# A minibinder for a Spirosoma LytTR-type protein

A tyrosine on a strand of the target marked the site studied here, along with neighbouring arginines, a largely hydrophobic helix face and a loop bearing a leucine. The target was an HTH LytTR-type domain-containing protein from Spirosoma, possibly just one domain of it, and the binder was a 70-residue helical miniprotein. All structures and binding outcomes were computed rather than measured.

Target sequence: MKQSLRTKGAHIRFDQQKVLYLTGEENYSHIHLTNGEVILMSRTLKWFEKRWPSFVRVHKHTLINPQHAFRVKRAARLTLPSYLVMRDQTQLLISRRRVTRVIAQLSFMPEIGYERQPYLFQADAGKRILIPGAPKTNSYRDAGQIRH

Starting binder: QTFYERFIREKRPDIKKQLKEIRAEYKKNGKFSEEDKEELKAIKEFMKENPDDMKPLDSELKELMELMKQ

Predicted complex (target, then binder):
């Protein structure tokens, strides 16, 4: 018995244009597609960053396709959260320490909106925001079936 | 980088307003709240990452940071 492992689903060809963003935790990532499907991959976000260098890391658990970014909602106060709105209206948290770098990276895409949030926005903390690291849907699909 | 430059330019008055509010609260209460201490630390960190754009605010921050250490 040998390794049949690396050929089973290890080779995935994605059209990058169909990827909205990825969420990840430790050893795996969920790829969120424009059609609403979510694909589980046994690869880290760092692995995808290397292969898709145009993608932007907005949070330690989130890597986004800037082609599908819609608007940056940047907090006025440094201790409040900033968000990236994707074209499907999902709002993704931007890590406080990454805000300047993310804005610098996204500013190469002139189609992306930019909005400074008012100070009063902090009072609406109950509305929400995809927190990376946990799956949200039941429509997962294993695109590589990388188990072997 | 049109909106990156806007962001940097907008951040200076944001921080100036935050420092003014924190100073006013200190003057009223004689001490900093824990929330204001956290904001001062975050402002210090941001200004260390962006020193050239924030230079006009250095003296205001230094004064408040010294008061916080008392």
């Amino acid at each position: 018995m040998k390794q049949s492992l690396r050929t089973k689903g290890a080779h995935i060809r994605f059209d990058q244009q169909k990827v909205l963003y990825l969420t990840g935790e430790e050893n795996y990532s969920h790829i969120h597609l424009t059609n609403g499907e979510v694909i589980l991959m046994s690869r880290t976000l760092k692995w995808f960053e290397k292969r898709w260098p145009s993608f932007v890391r907005v949070h330690k658990h989130t890597l986004i396709n800037p082609q599908h970014a819609f608007r940056v909602k940047r907090a006025a106060r440094l201790t409040l959260p900033s968000y990236l709105v994707m074209r499907d209206q999902t709002q993704l948290l931007i890590s406080r320490r990454r805000v300047t770098r993310v804005i610098a990276q996204l500013s190469f895409m002139p189609e992306i909106g930019y909005e400074r949030q008012p100070y009063l926005f902090q009072a609406d903390a109950g509305k929400r925001i995809l927190i990376p690291g946990a799956p949200k849907t039941n429509s997962y699909r294993d695109a590589g079936q990388i188990r072997h | 980088q049109t909106f990156y430059e806007r962001f940097i330019r907008e951040k200076r008055p944001d921080i100036k307003k935050q420092l003014k509010e924190i100073r006013a609260e200190y003057k009223k209460n004689g001490k900093f709240s824990e929330e204001d201490k956290e904001e001062l630390k975050a402002i210090k960190e941001f200004m260390k990452e962006n020193p050239d754009d924030m230079k006009p605010l250095d003296s205001e921050l230094k004064e408040l940071m010294e008061l916080m250490k008392q």

Each trial altered the running best, initially the starting binder, and was compared with it. Every residue named below with a number above 70 belongs to the target, and the rest belong to the binder.

## Trial 1: F7→R, E38→V, E45→Q

The predicted binding verdict on F7→R, E38→V and E45→Q was a large decline, with no reliable bound arrangement. F7, on the binder's first helix, had rested against the target's R74, V99, T100, I103 and Y114. On the second helix, E38 had grazed T79 and E45 had formed a salt bridge with R97. A positive charge among hydrophobic groups and beside R74 was a plausible problem, but the replacements were not tested separately.

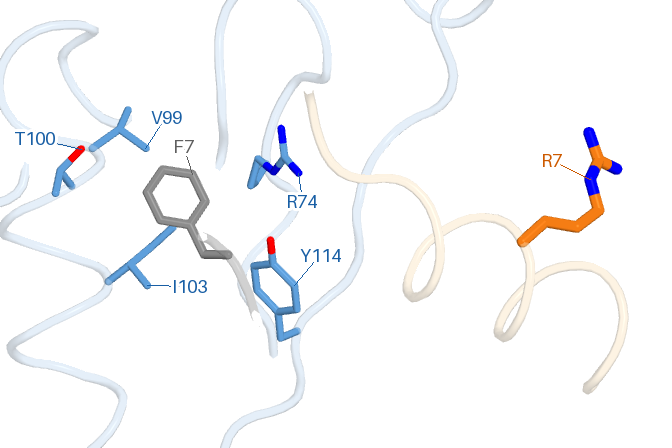
F7→R is laid onto the earlier pose near R74, V99, T100, I103 and Y114, with the old side chain gray, the new one orange and target residues blue. Dashes in these pictures mark polar contacts in a single prediction; the discussion ignores those that don't recur across predictions.

## Trial 2: D14→P, I15→T, K17→R

The binder's first helix was changed by D14→P, I15→T and K17→R, and severe impairment of binding was predicted. D14 had paired with the target's R74 and R116, I15 had brushed L78, and K17 had touched Y119. The variant could not be placed with confidence. Proline removed a negative charge and tends to disrupt helices, although its share of the loss was unknown.

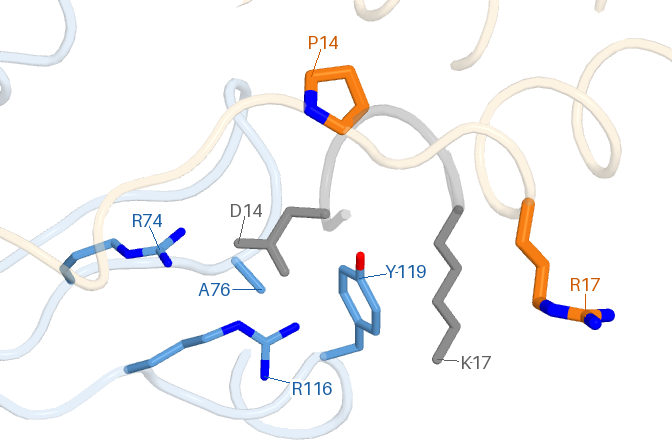
D14→P and K17→R are overlaid on the earlier pose beside R74, A76, R116 and Y119.

## Trial 3: E39→Q

Predicted binding after E39→Q was far weaker. From the second helix, E39 had made a salt bridge with the target's R77 and a hydrogen bond to T79. Glutamine has nearly the same shape without the charge, yet no dependable complex emerged, suggesting that this loop preferred a carboxylate.

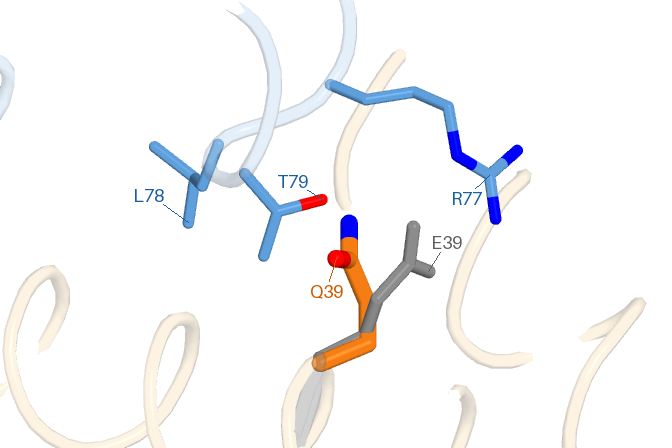
E39→Q is superimposed on the earlier pose with R77, L78 and T79.

## Trial 4: E21→M

Computed binding strength for the E21→M variant seemed lower than for the running best. E21, further along the first helix, had also been paired with the target's R77. The variant's placement was uncertain, but methionine could not have supplied that charge attraction, which probably contributed.

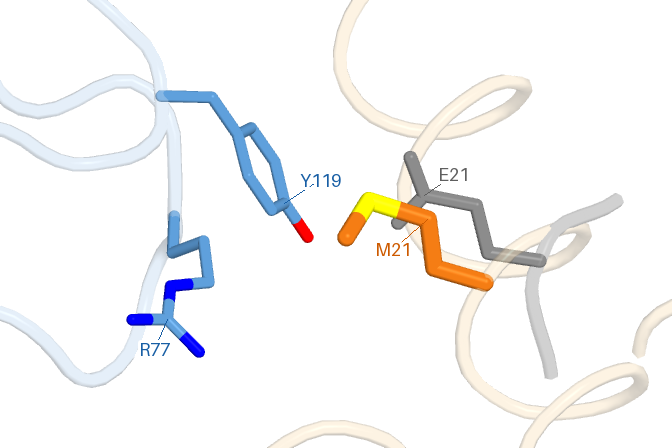
E21→M is shown with R77 and Y119.

## Trial 5: F7→V, K17→N, Q18→F

With F7→V, K17→N and Q18→F, the binder was expected to bind much less avidly, and its position became unclear. Valine offered less surface than the F7 ring, and asparagine shortened the side chain that had reached the target's Y119. Phenylalanine lacked the amide of Q18, a residue that had hydrogen-bonded to the A76 backbone and leaned on R77. Any of these might have mattered.

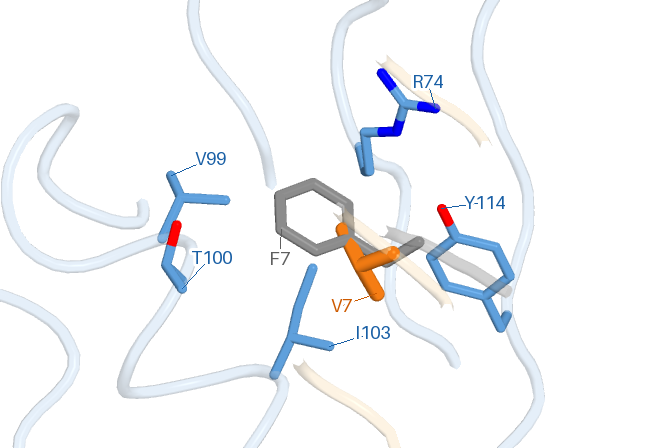
F7→V is set onto the earlier pose among R74, V99, T100, I103 and Y114.

## Trial 6: R6→M

For R6→M, the computed verdict was that binding worsened sharply. R6, early in the first helix, had lain against the target's Y114, and the variant found no convincing fit. Arginine's flat, charged end can interact well with an aromatic ring in a way methionine cannot copy, though this contact hardly explained so large a loss.

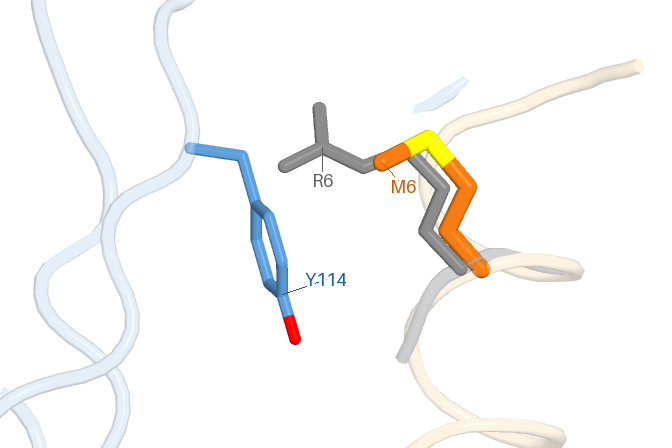
R6→M is drawn beside Y114.

## Trial 7: F46→K

The binder was changed by F46→K, and what followed was a heavy loss of predicted binding. F46, on the second helix, had covered part of the target's L78. No trustworthy complex was obtained with lysine, presumably because a flexible, charged chain was a poor partner for leucine.

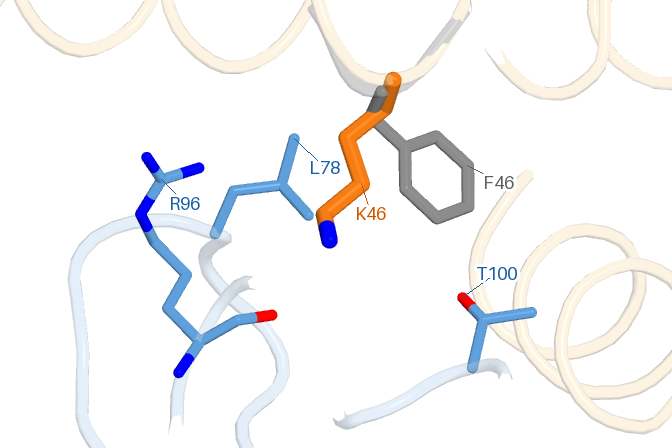
F46→K is overlaid on the earlier pose near L78, R96 and T100.

## Trial 8: Y4→F, D14→H, E45→Y

Modelled binding after Y4→F, D14→H and E45→Y was much weaker, with no well-defined placement. Y4 had sat against I103 and A104 on the target's helix, and phenylalanine removed only its hydroxyl. The other replacements took away the acids paired with R74, R116 and R97. Lost charge pairing was a reasonable but untested explanation.

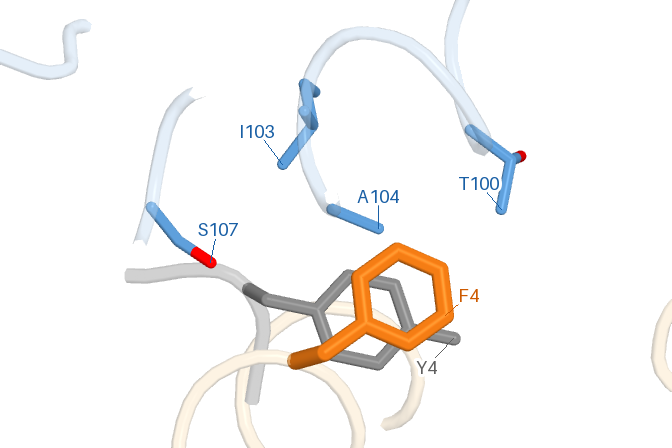
Y4→F is superimposed on the earlier pose by T100, I103, A104 and S107.

## Trial 9: F3→W, Q18→L, I43→W

Predicted binding strength for the variant with F3→W, Q18→L and I43→W fell far below that of the running best. F3 had nestled against the target's I103, L106, S107 and Y114, while I43 had met L78. The tryptophans may have been too bulky, and leucine had no polar group to offer the A76 backbone. Without a credible bound structure or separate tests, the cause stayed open.

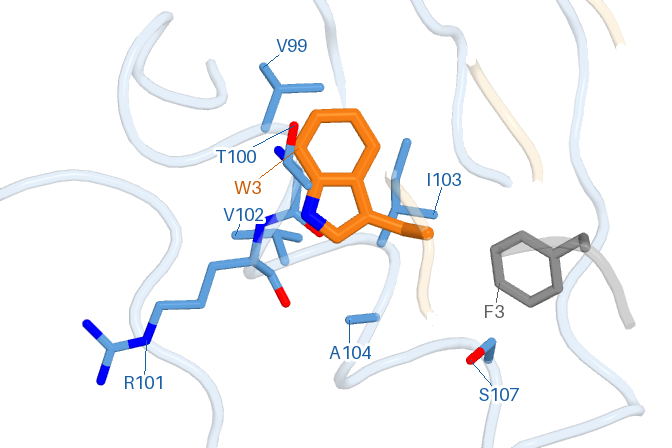
F3→W is laid onto the earlier pose near target residues including V99, I103, A104 and S107.

## Trial 10: R6→S

With R6→S, the binder was predicted to bind far less avidly, again without a clear placement. Serine was probably too short to lie along the target's Y114. Since a long nonpolar chain and a small polar one had both fared badly, something particular to arginine, perhaps its charged end, appeared to matter.

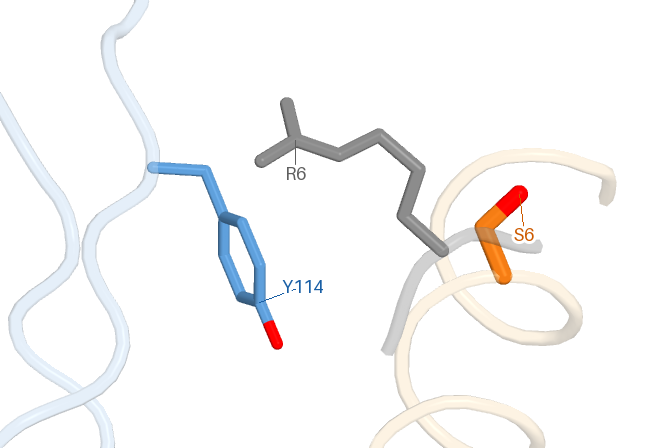
R6→S is overlaid on the earlier pose next to Y114.

## Trial 11: Y4→F, E10→D, I43→L

The modelled verdict on Y4→F, E10→D and I43→L was a steep decline in binding. E10, on the first helix, had formed a salt bridge with the target's R74 and a hydrogen bond to Y114, and aspartate shortened its reach. The other replacements subtly reshaped side chains facing I103, A104 and L78. All were conservative, and the earlier contacts did not explain why the complex became so uncertain.

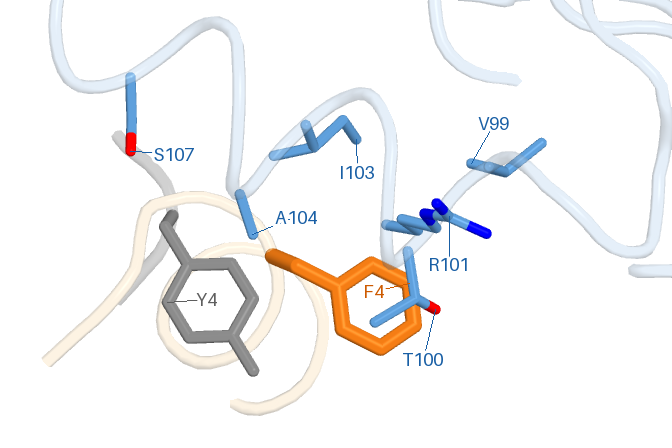
Y4→F is set onto the earlier pose near target residues including T100, I103, A104 and S107.

## Trial 12: Q18→A

The binder was changed by Q18→A, and the prediction was greatly impaired binding with no settled arrangement. Alanine could not make a side-chain hydrogen bond to the target's A76 backbone and offered R77 little surface. This suggested a preference for a polar side chain able to reach the loop. The starting binder remained the running best.

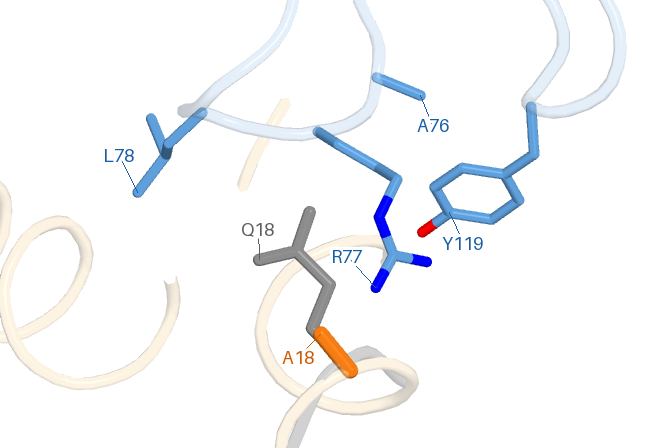
Q18→A is superimposed on the earlier pose with A76, R77, L78 and Y119.

## Trial 13: F3→M

Predicted binding after F3→M was stronger. Methionine kept the contacts of F3 with the target's I103, L106, S107 and Y114 and also reached V72 and I112. Next to it, Y4 gained a backbone hydrogen bond to S107. A flexible hydrophobic chain apparently fitted this patch better than a rigid ring, and the variant became the running best.

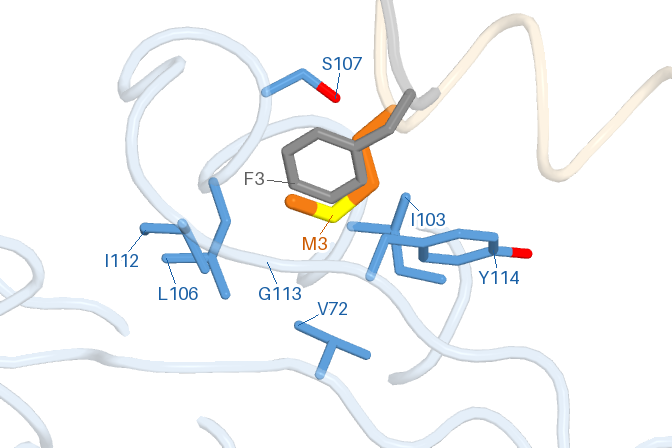
F3→M is shown among V72, I103, L106, S107, I112, G113 and Y114.

## Trial 14: F7→Y

Computed binding strength for the F7→Y variant seemed higher than for the running best. Tyrosine preserved the ring's contacts with the target's R74, V99, T100, I103 and Y114 and added a hydrogen bond to T100, while E39 lost its packing against T79. The hydroxyl probably helped by finding a polar partner without sacrificing hydrophobic surface. Y7 was carried forward.

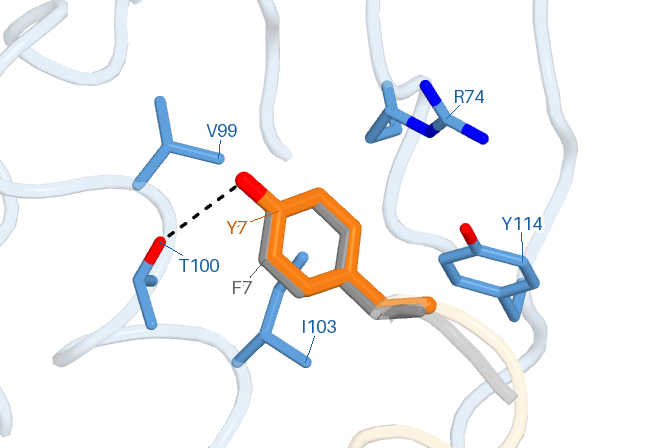
F7→Y is drawn with R74, V99, T100, I103 and Y114.

## Trial 15: Q18→N

With Q18→N, the binder was expected to bind about as well as before. In the running best, Q18 only leaned on the target's R77, and asparagine did likewise. The binder's D36 took over from E39 in pairing with R77, while E39 gained contacts with L78 and the T79 backbone. These exchanges may have balanced out, and Q18 was kept.

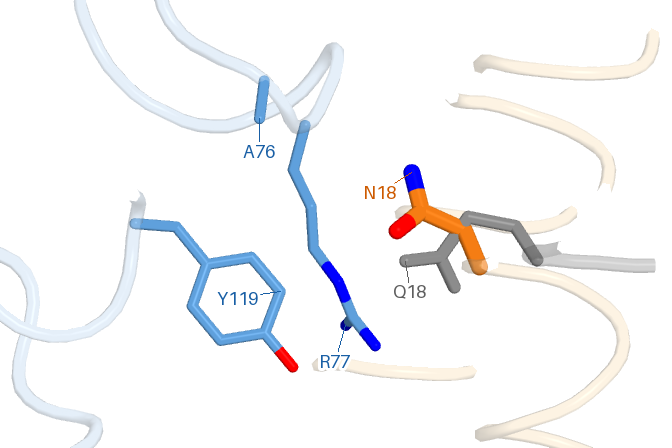
Q18→N is shown near A76, R77 and Y119.

## Trial 16: Y4→L, K11→M, N50→H

The predicted verdict on Y4→L, K11→M and N50→H was improved binding. L4 kept the contacts with the target's I103, A104 and S107, and H50, in a binder loop, merely skimmed T100, as N50 had. K11 had hydrogen-bonded to the A76 backbone and touched L78, but held its positive charge near R74. M11 gave up that bond and lay against R74 and L78.

Relief of charge repulsion was a plausible benefit, though it was not isolated. Elsewhere, E39 regained its packing against T79 but lost its salt bridge to R77, Y7 lost its hydrogen bond to T100, and E10 no longer rested on Y114. All three replacements entered the running best.

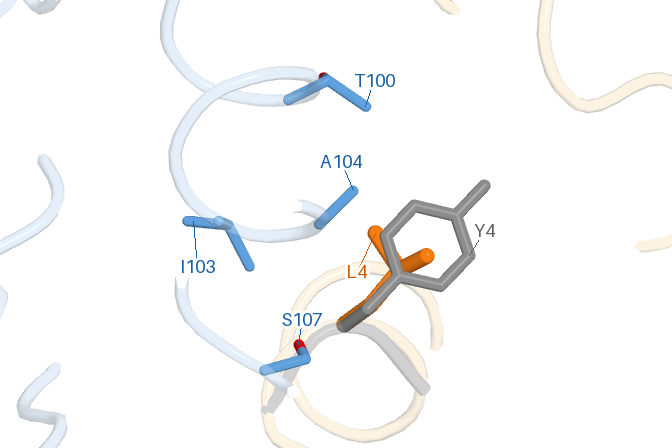
Y4→L is drawn beside T100, I103, A104 and S107.

## Trial 17: Q18→N

The updated binder was changed by Q18→N, with essentially no net effect on predicted binding. This time asparagine added hydrogen bonds to the target's R77 and the A76 backbone. D36 paired with R77, and E39 touched L78 and hydrogen-bonded to its backbone. The extra contacts brought no evident gain, so Q18 stayed.

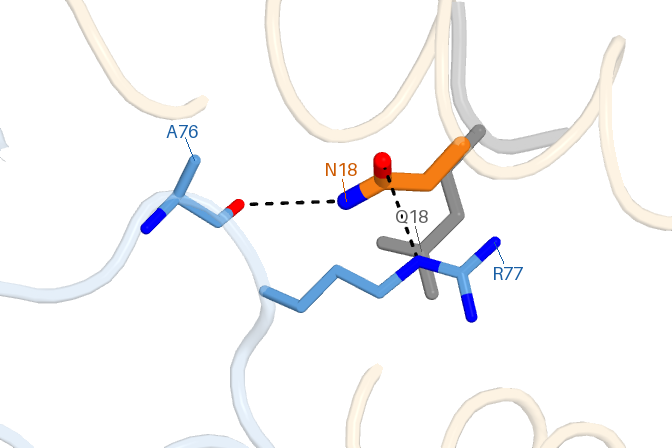
Q18→N is shown with A76 and R77.

## Trial 18: E10→D, Q18→N, E25→N

Modelled binding after E10→D, Q18→N and E25→N was stronger. D10 only grazed the target's R74 and Y114, giving up the salt bridge and hydrogen bond of E10. N18 hydrogen-bonded to the A76 backbone instead of leaning on R77, and position 25, on the first helix, had no steady target contact before or after. Y7 recovered its bond to T100, D36 paired with R77, and E39 bonded to the L78 backbone while losing its packing against T79.

Q18→N alone had made little difference, so the gain seemed to need at least one of its companions, for reasons the contacts did not reveal. All three replacements were retained.

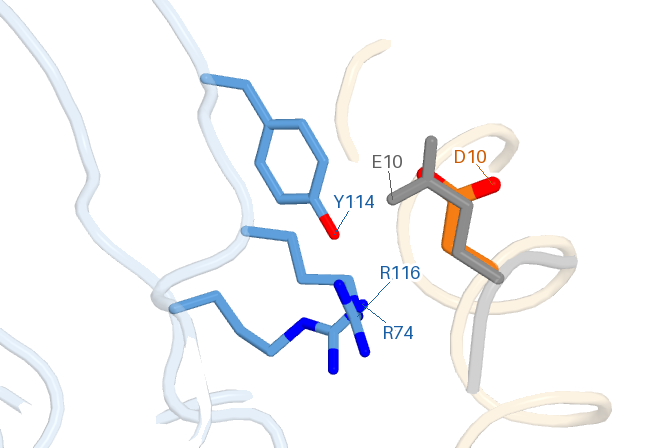
E10→D is drawn near R74, Y114 and R116.

## The final design and the target's preferences

The best design overall came from trial 18 and carried F3→M, Y4→L, F7→Y, E10→D, K11→M, Q18→N, E25→N and N50→H. Its interface was modelled with confidence, and its predicted binding was far better than that of the starting binder.

Final binder: QTMLERYIRDMRPDIKKNLKEIRANYKKNGKFSEEDKEELKAIKEFMKEHPDDMKPLDSELKELMELMKQ

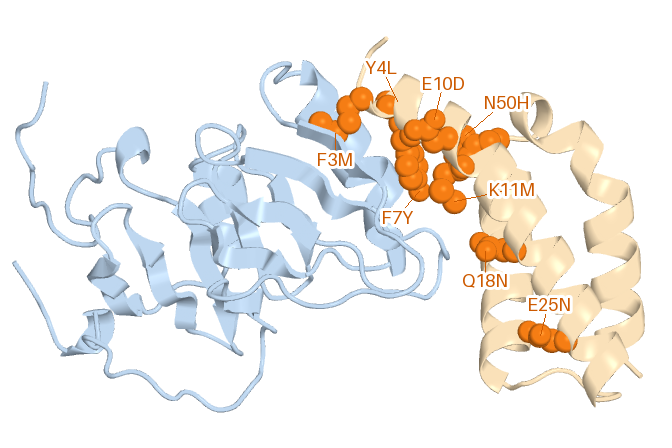
The whole final complex is shown with the target pale blue, the binder pale orange and side chains that differ from the start as orange spheres.

Against the target's helix and Y114, the predictions favored flexible methionine at binder position 3, tyrosine at 7 and arginine at 6, with leucine accepted at 4. Around the target's L78 they favored hydrophobic cover, supplied by the binder's M11, A42, I43 and F46.

The target's arginines were met by acids: D14 faced R74 and R116, while E21 and D36 faced R77. Glutamate was preferred to glutamine at 39, where it finally hydrogen-bonded to the L78 and T79 backbone, so its value probably went beyond a salt bridge. Position 18 suited either glutamine or asparagine, and the salt bridge from position 10 was dispensable in the final setting.

The clearest things to avoid, according to the predictions, were methionine or serine at 6, alanine at 18, lysine at 46 and removal of the charge at 21 or 39. Losing the ring at 7, losing the acid at 14 and placing tryptophan at 3 or 43 also looked risky, though these were tested only alongside other replacements.